Designing a minibinder against a Bacilli phosphohydrolase

The binder covers a surface of this Bacilli phosphohydrolase made up of its N-terminal segment, several strands and nearby loop and helix residues. No binding experiment was done, so all structures and outcomes here are computed predictions.

Target sequence: MLGHNNIDWGGLGMQPDIICANGVFCADGKVLLTRESKNTAYYFPGGKVGVGETLTQTLQRELKEELSLVVSPDRFKWAFTHRGTAYNQPGKIVELNCFLVAGSGALKVDSEVYDYKWCRPDDSRIAEVVREALARYSWVVE

The 74-residue starting binder, which is the first lead: MTIEVEAKITKIDLILDNGLYHIFEVEVKDGDEIIKFTVTNDQIEFLILNKIDYLFTLKKTKDGWKLTKLKELN

This is the structural model for those sequences.
Amino acid sequence: MLGHNNIDWGGLGMQPDIICANGVFCADGKVLLTRESKNTAYYFPGGKVGVGETLTQTLQRELKEELSLVVSPDRFKWAFTHRGTAYNQPGKIVELNCFLVAGSGALKVDSEVYDYKWCRPDDSRIAEVVREALARYSWVVE
Amino acid sequence: MTIEVEAKITKIDLILDNGLYHIFEVEVKDGDEIIKFTVTNDQIEFLILNKIDYLFTLKKTKDGWKLTKLKELN
């Protein structure tokens, strides 16, 4: 995709402003995304790592809060980690730690999100950082 | 000891999850030899499975091989 030439970690590492754990649900070439209101973009289900939480504990909590899904963390398989500009926060970098979520279950919107949608990866309503991730890691949407 | 390995990445596993700090084990295949090294969350974003030929510079430590430099060879 974009060329990266040469990286030397003998110097300072870059740190994101926000670290998230996110769930990736795939079916028929589409990905399950959520949004907080009709005026916001679609994003991976998930959210900011809580104080004292692991990535998988965060994801478990967020899936329950957003989609009424109770899923054991052993159903999460790390797929990729992507960094980009945080949605509507210019100059802020978000790190998305994305896990494939195994299994099926009934989805039910909780009060924390407005709706969900099975989106094609190129849907224009998807947040830019999410579209970048889906393009870069296209293998994940089988 | 420092080595250079030219390969594509065949496998990545999350091996430590501390929320804000996490470590991955990366596996590459050099001919019939499997070489494993560990990376942190600030390194992992540059690593893509099965797509990019990389030149990895790996330094041996008491905890195994660590990635110190990376070059995309595409």

Each design adds mutations to the current lead, the best binder so far, and is compared with it. Mutations always refer to the binder.

Binder Leu20 rests against target Ile19 and Val49, while binder Leu70 pairs backbones with target Ile7 and contacts Ile7 and Trp9. Should L20W/L70W be considered a gain-of-binding design? No, it is predicted to bind far more weakly. No reliable binding pose emerges, perhaps because one or both sites lack room for tryptophan.

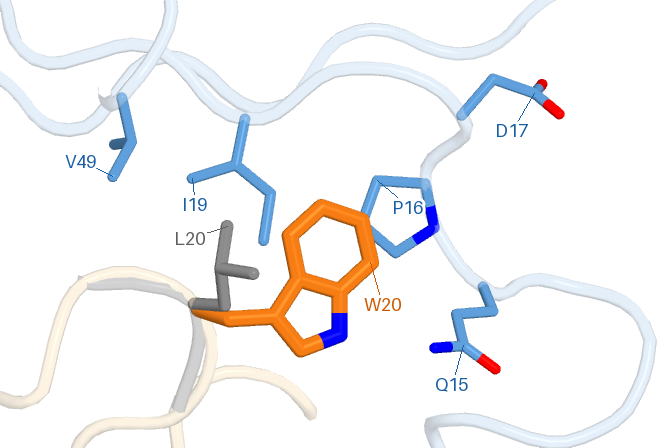
L20W, with the old side chain in gray, the new one in orange and target residues, including Ile19 and Val49, in blue. Dashes in these pictures mark polar contacts in a single prediction; the text follows the consensus of the predictions, so the two can differ.

L20T/H22S/F46Y changes Leu20 along with His22, which touches target Leu55 and hydrogen-bonds to Glu95 and Asn97, and binder Phe46, which lies against target Ile7 and Trp9. Is predicted binding stronger or weaker? Neither; it is about equal, and the lead stays. Thr20 keeps target Ile19, Ser22 only grazes Leu55, and Tyr46 retains both partners. The histidine's hydrogen bonds appear dispensable in this combination.

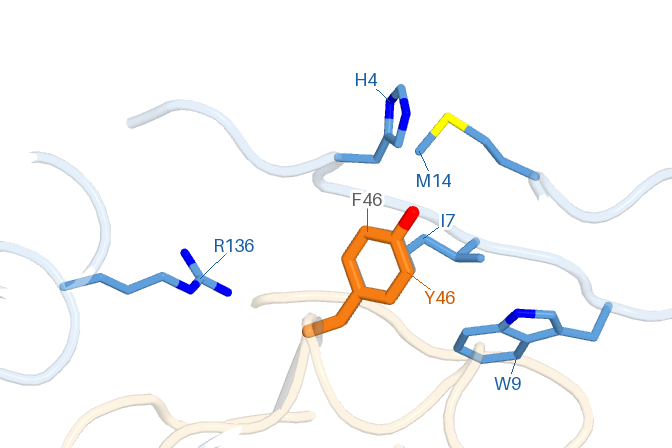
F46Y near target Ile7, Trp9 and Arg136.

Binder Ile44 sits in a loop against target Trp78 and Thr81. How does L20T/H22S/I44V bind compared with the current lead? More tightly, by prediction, and all three mutations carry forward. Val44 keeps both contacts, although the backbone of binder Glu45 loses its hydrogen bond to target Arg136. The smaller valine may fit better, but this design also lacks the previous one's F46Y, so the cause is not isolated.

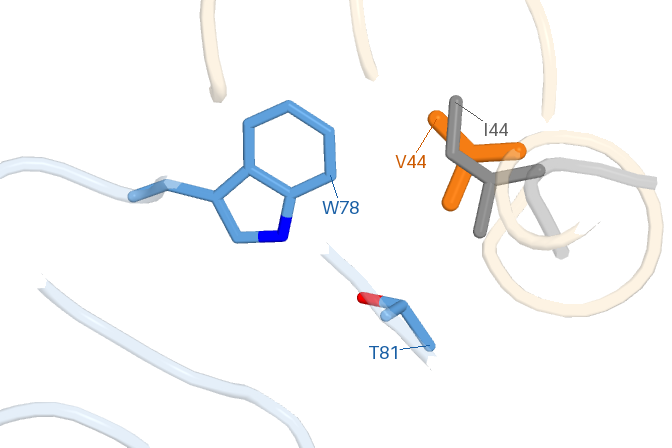
I44V beside target Trp78 and Thr81.

Binder Asn41 hydrogen-bonds to target Glu95, and binder Leu70 and Glu72 pair backbones with target Ile7 and Asn5. Does N41E/L70Q/E72L compromise predicted binding? Yes, severely, leaving no dependable pose. Glutamate at 41 could repel target Glu95, and glutamine at 70 would bring a polar group to a hydrophobic patch.

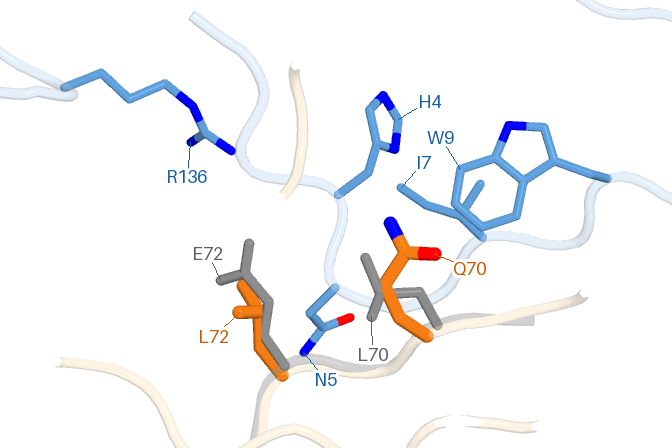
E72L and L70Q, overlaid on the lead's pose, near target Asn5, Ile7 and Trp9.

I12M/G19K/L70M alters Ile12, which contacts target Trp78, along with binder Gly19, which skims target Ile19, Val49 and residues 53 to 55, and binder Leu70 again. Is this a gain-of-binding design? No, a large loss is predicted. The binder cannot be placed with confidence. Lysine may crowd the glycine's loop, or the flexible methionines may fit less well than branched side chains.

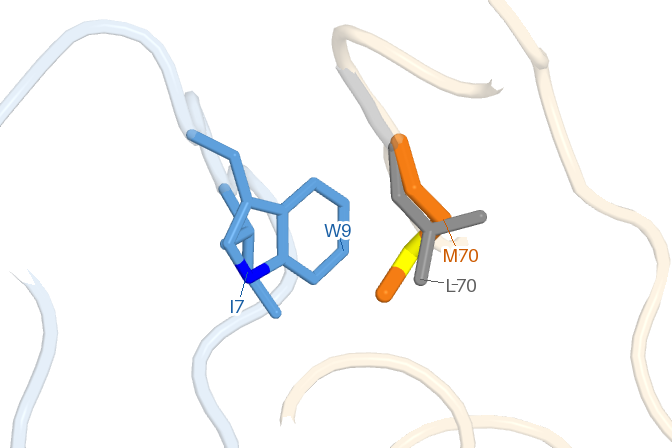
L70M, overlaid on the lead's pose, beside target Ile7 and Trp9.

Binder Leu14 meets target Phe99, and binder Leu70 covers target Ile7 and Trp9. Is L14Y/L70S expected to bind more strongly or more weakly? Far more weakly, with no trustworthy pose. Serine would remove hydrophobic cover, while tyrosine may be too bulky at 14.

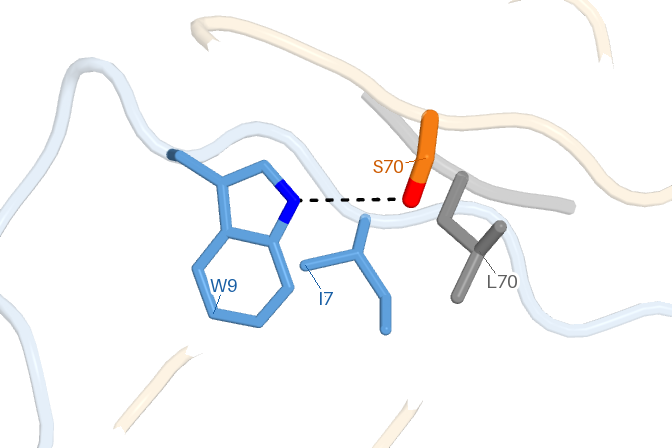
L70S next to target Ile7 and Trp9.

Binder Asp17 touches target Thr54 and Leu55 and hydrogen-bonds to the backbone of Leu55 and Thr56. Binder Phe24 and Lys69 contact target Trp78 and Asp8, respectively. How does D17I/F24N/K69F compare with the current lead? Its modelled binding is much weaker and its placement uncertain. The mutations plausibly sacrifice hydrogen bonds, aromatic packing and a favorable charge all at once.

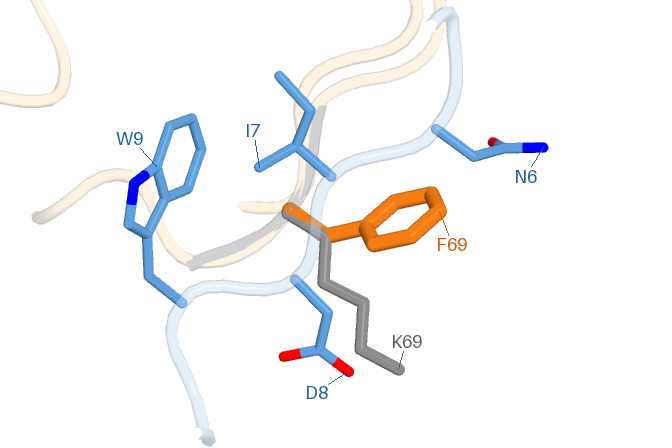
K69F, overlaid on the lead's pose, along target Asn6 through Trp9.

D17T/E45W changes the same aspartate and Glu45, which lies against target Thr81 and Arg83 and hydrogen-bonds to Arg83 and Tyr137. Does it compromise binding? No, it is predicted to roughly match the current lead, which stays. Thr17 keeps target Leu55 but loses the hydrogen bonds. Trp45 preserves the packing and trades the Arg83 hydrogen bond for one from its backbone to target Arg136. Binder Leu14 reaches target Trp78, and binder Asp42 forms a salt bridge with Arg83, so gains may offset losses.

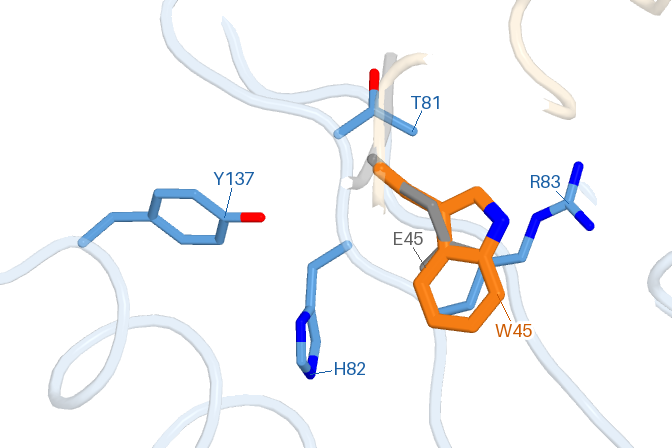
E45W among target Thr81, His82, Arg83 and Tyr137.

I12E/F46L/E72D replaces the binder residues lying against target Trp78, the Ile7 and Trp9 pair, and Asn5, respectively. Should it count as a gain in binding? No, computed binding falls sharply, and no clear pose remains. A charge beside Trp78 could be costly, as could losing the aromatic ring at binder position 46.

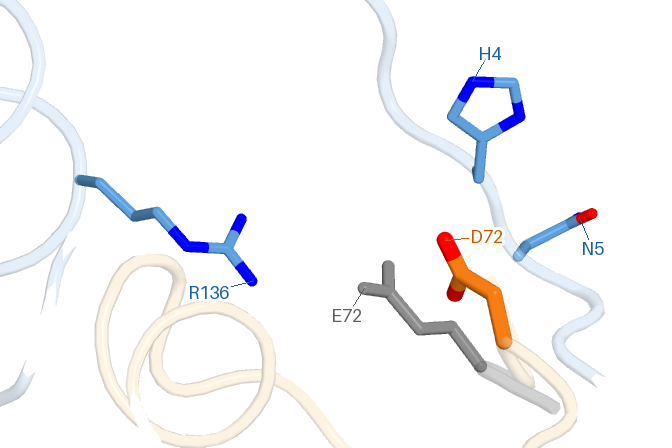
E72D, overlaid on the lead's pose, near target His4, Asn5 and Arg136.

F46Y/I48E changes Phe46 and also Ile48, which leans on target Arg136 and Tyr137. Is predicted binding stronger or weaker? Much weaker, without a credible pose. Since F46Y was tolerated in an earlier combination, suspicion falls on I48E. Despite the arginine's positive charge, this site may prefer nonpolar packing.

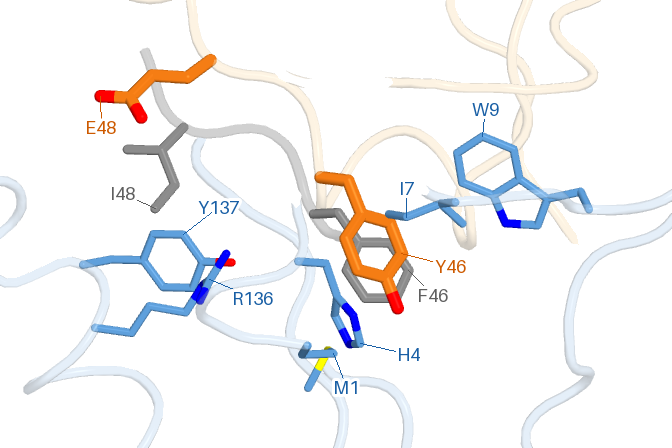
F46Y and I48E with target Ile7, Trp9, Arg136 and Tyr137.

Binder Leu14 touches target Phe99, and binder Ile48 touches target Arg136 and Tyr137. How does L14M/I48L bind compared with the current lead? It is predicted to bind more tightly and becomes the lead. Met14 spans target Leu55, Trp78 and Phe99, Leu48 keeps the same partners, and binder Glu45 regains its backbone bond to Arg136. Methionine's longer, flexible chain may fill this hydrophobic patch better, though either mutation could contribute.

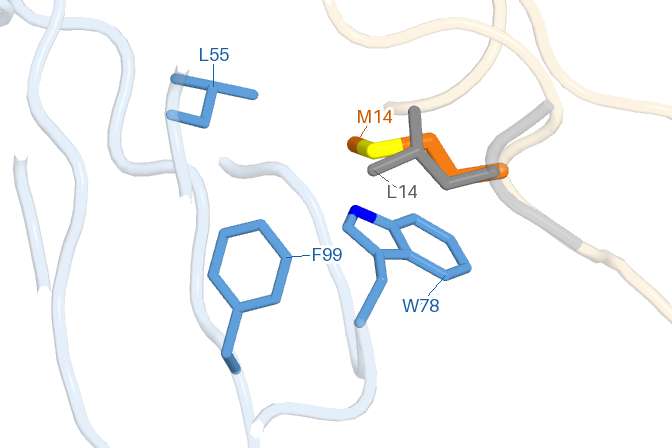
L14M among target Leu55, Trp78 and Phe99.

Binder Phe24 sits against target Trp78, and binder Lys71 against target Asn6. Does F24Y/K71R compromise modelled binding? Yes, greatly. Both contacts persist, while binder Asp42 forms a salt bridge with target Arg83 but also approaches the like-charged Glu95. That repulsion or a poorly accommodated tyrosine hydroxyl might matter, but the contacts do not clearly explain so large a loss.

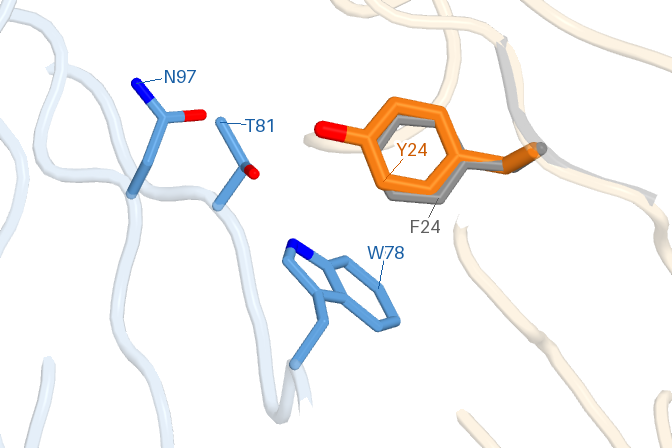
F24Y near target Trp78, Thr81 and Asn97.

M14L/N18T/K69W reverts Met14 and changes Asn18, which brushes target Glu53 and Thr54, and binder Lys69, beside target Asp8. Is this a gain-of-binding design? No, it is predicted to lose heavily. Leu14 lacks the contact with target Leu55, Thr18 stays marginal, and Trp69 spreads over target Asn6, Ile7 and Asp8. That wider contact may not repay the loss of methionine's reach or lysine's charge.

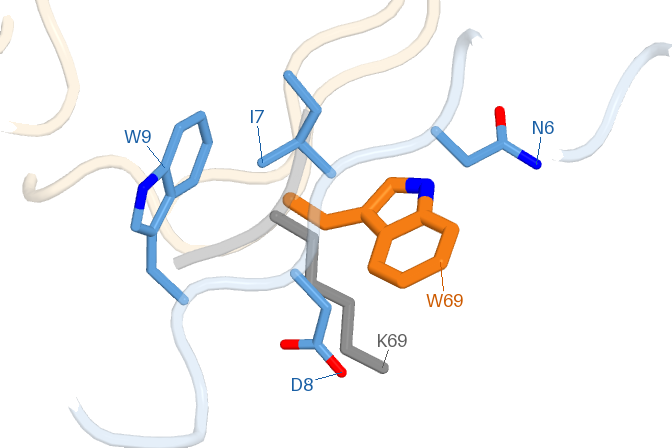
K69W alongside target Asn6, Ile7, Asp8 and Trp9.

Binder Asp42 grazes target Trp9 and Arg83. Binder Glu45 contacts Arg83 and bonds through its backbone to target Arg136 and Tyr137, while binder Lys71 meets target Asn6. Does D42L/E45P/K71Q make predicted binding stronger or weaker? Stronger, and it becomes the current lead. Leu42 settles against target Gly13 and Gln15, Pro45 contacts target Thr81 and Arg83 with both backbone bonds intact, and Gln71 keeps Asn6. Added packing, a stiffer loop and less negative charge near target Glu95 could all help.

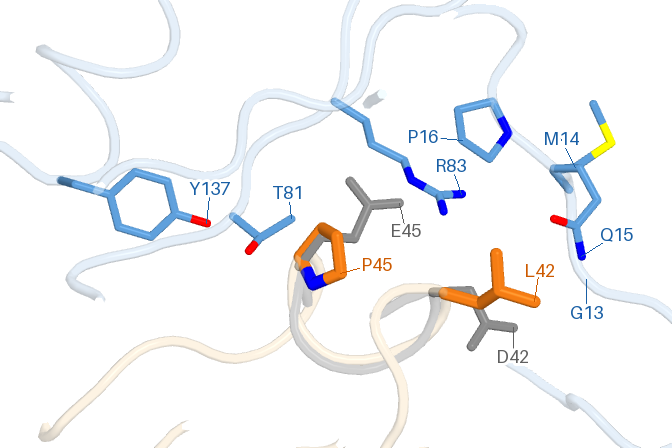
E45P and D42L with target Gly13, Gln15, Thr81, Arg83 and Tyr137.

M14V/L42Q changes the methionine spanning target Leu55, Trp78 and Phe99 and the leucine on target Gly13 and Gln15. How does it compare with the current lead? It is expected to bind far more weakly, and its pose is unresolved. Valine may be too short for its patch, and glutamine too polar to replace leucine.

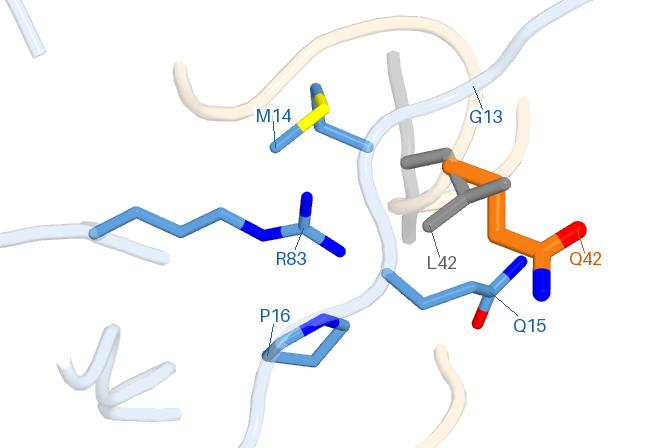
L42Q, overlaid on the lead's pose, near target Gly13, Gln15 and Arg83.

Binder Thr20 touches target Ile19, and binder Phe24 touches target Trp78. Does T20Y/F24W compromise predicted binding? Yes, badly, with no reliable placement. Crowding is a plausible cause, consistent with the earlier designs that enlarge either position.

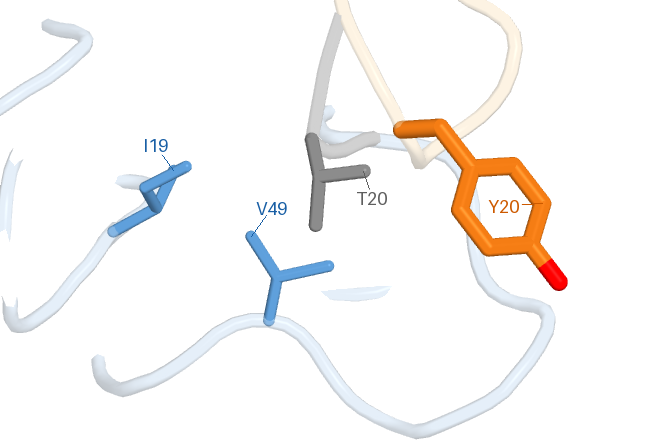
T20Y, overlaid on the lead's pose, beside target Ile19 and Val49.

Binder Pro45 rests on target Thr81 and Arg83, binder Leu47 brushes target Arg136, and binder Gln71 meets target Asn6. Should P45R/L47G/Q71M be considered a gain in binding? No, a steep loss is predicted, and no convincing pose is found. Arginine could repel target Arg83, while removing proline and adding glycine may loosen the loop.

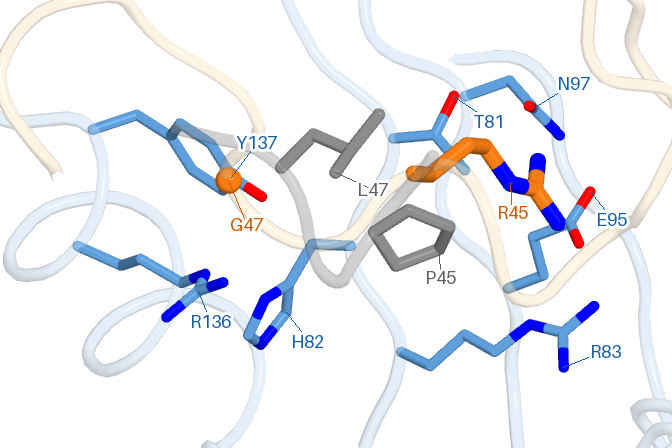
P45R and L47G, overlaid on the lead's pose, near target Thr81, Arg83, Arg136 and Tyr137.

V44S/F46L/L48P changes three loop residues that contact, in turn, target Trp78 and Thr81; Met1, Ile7 and Trp9; and Arg136 and Tyr137. Is computed binding stronger or weaker? Far weaker, with the pose left in doubt. The mutations probably reduce hydrophobic packing, and proline at 48 may distort the loop.

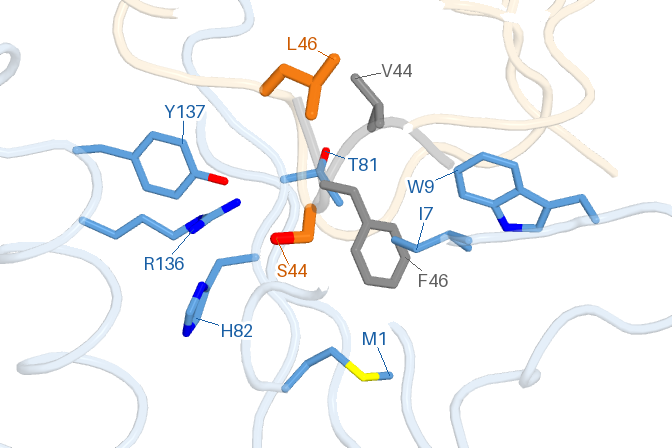
F46L and V44S, overlaid on the lead's pose, near target Met1, Ile7, Trp9 and Thr81.

The best design overall carries L14M/L20T/H22S/D42L/I44V/E45P/I48L/K71Q. It is predicted to bind far better than the starting binder, with a confidently modelled interface.

Its sequence: MTIEVEAKITKIDMILDNGTYSIFEVEVKDGDEIIKFTVTNLQVPFLLLNKIDYLFTLKKTKDGWKLTKLQELN

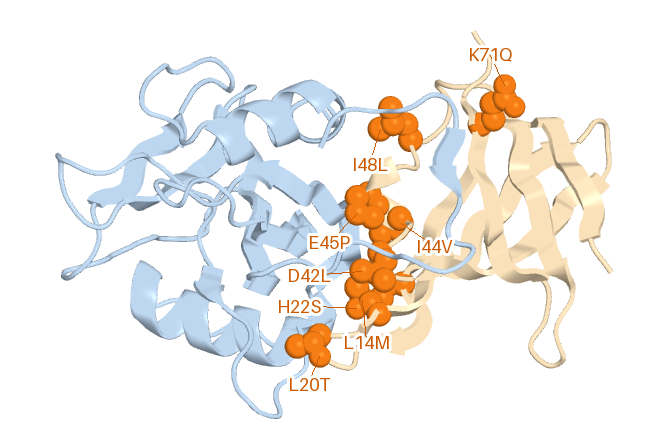
The final complex, with the target in pale blue, the binder in pale orange and side chains that differ from the start as orange spheres.

Because the mutations come in groups, preferences at single positions are inferences. The predictions favor a binder strand whose residues 68, 70 and 72 pair backbones with target Trp9, Ile7 and Asn5, with binder Leu70 and Phe46 covering Ile7 and Trp9, and binder Lys69 beside target Asp8. Around target Trp78 they favor hydrophobic side chains on the binder: Ile12, Phe24, Val44 and a Met14 that also reaches target Leu55 and Phe99. In the binder's loop they favor leucine at 42 and 48 and proline at 45. Polar contacts complete the interface, joining binder Asp13 to target Lys77, binder Asn41 to target Glu95, and binder Asp17, where threonine also seems tolerated, to the target backbone at 55 and 56.

The predictions argue against replacing Leu70, putting large aromatics at 20, enlarging Phe24 or removing the ring at 46. They also disfavor polar or charged residues at the hydrophobic positions 12, 44 and 48, and like charges facing target Glu95 or Arg83.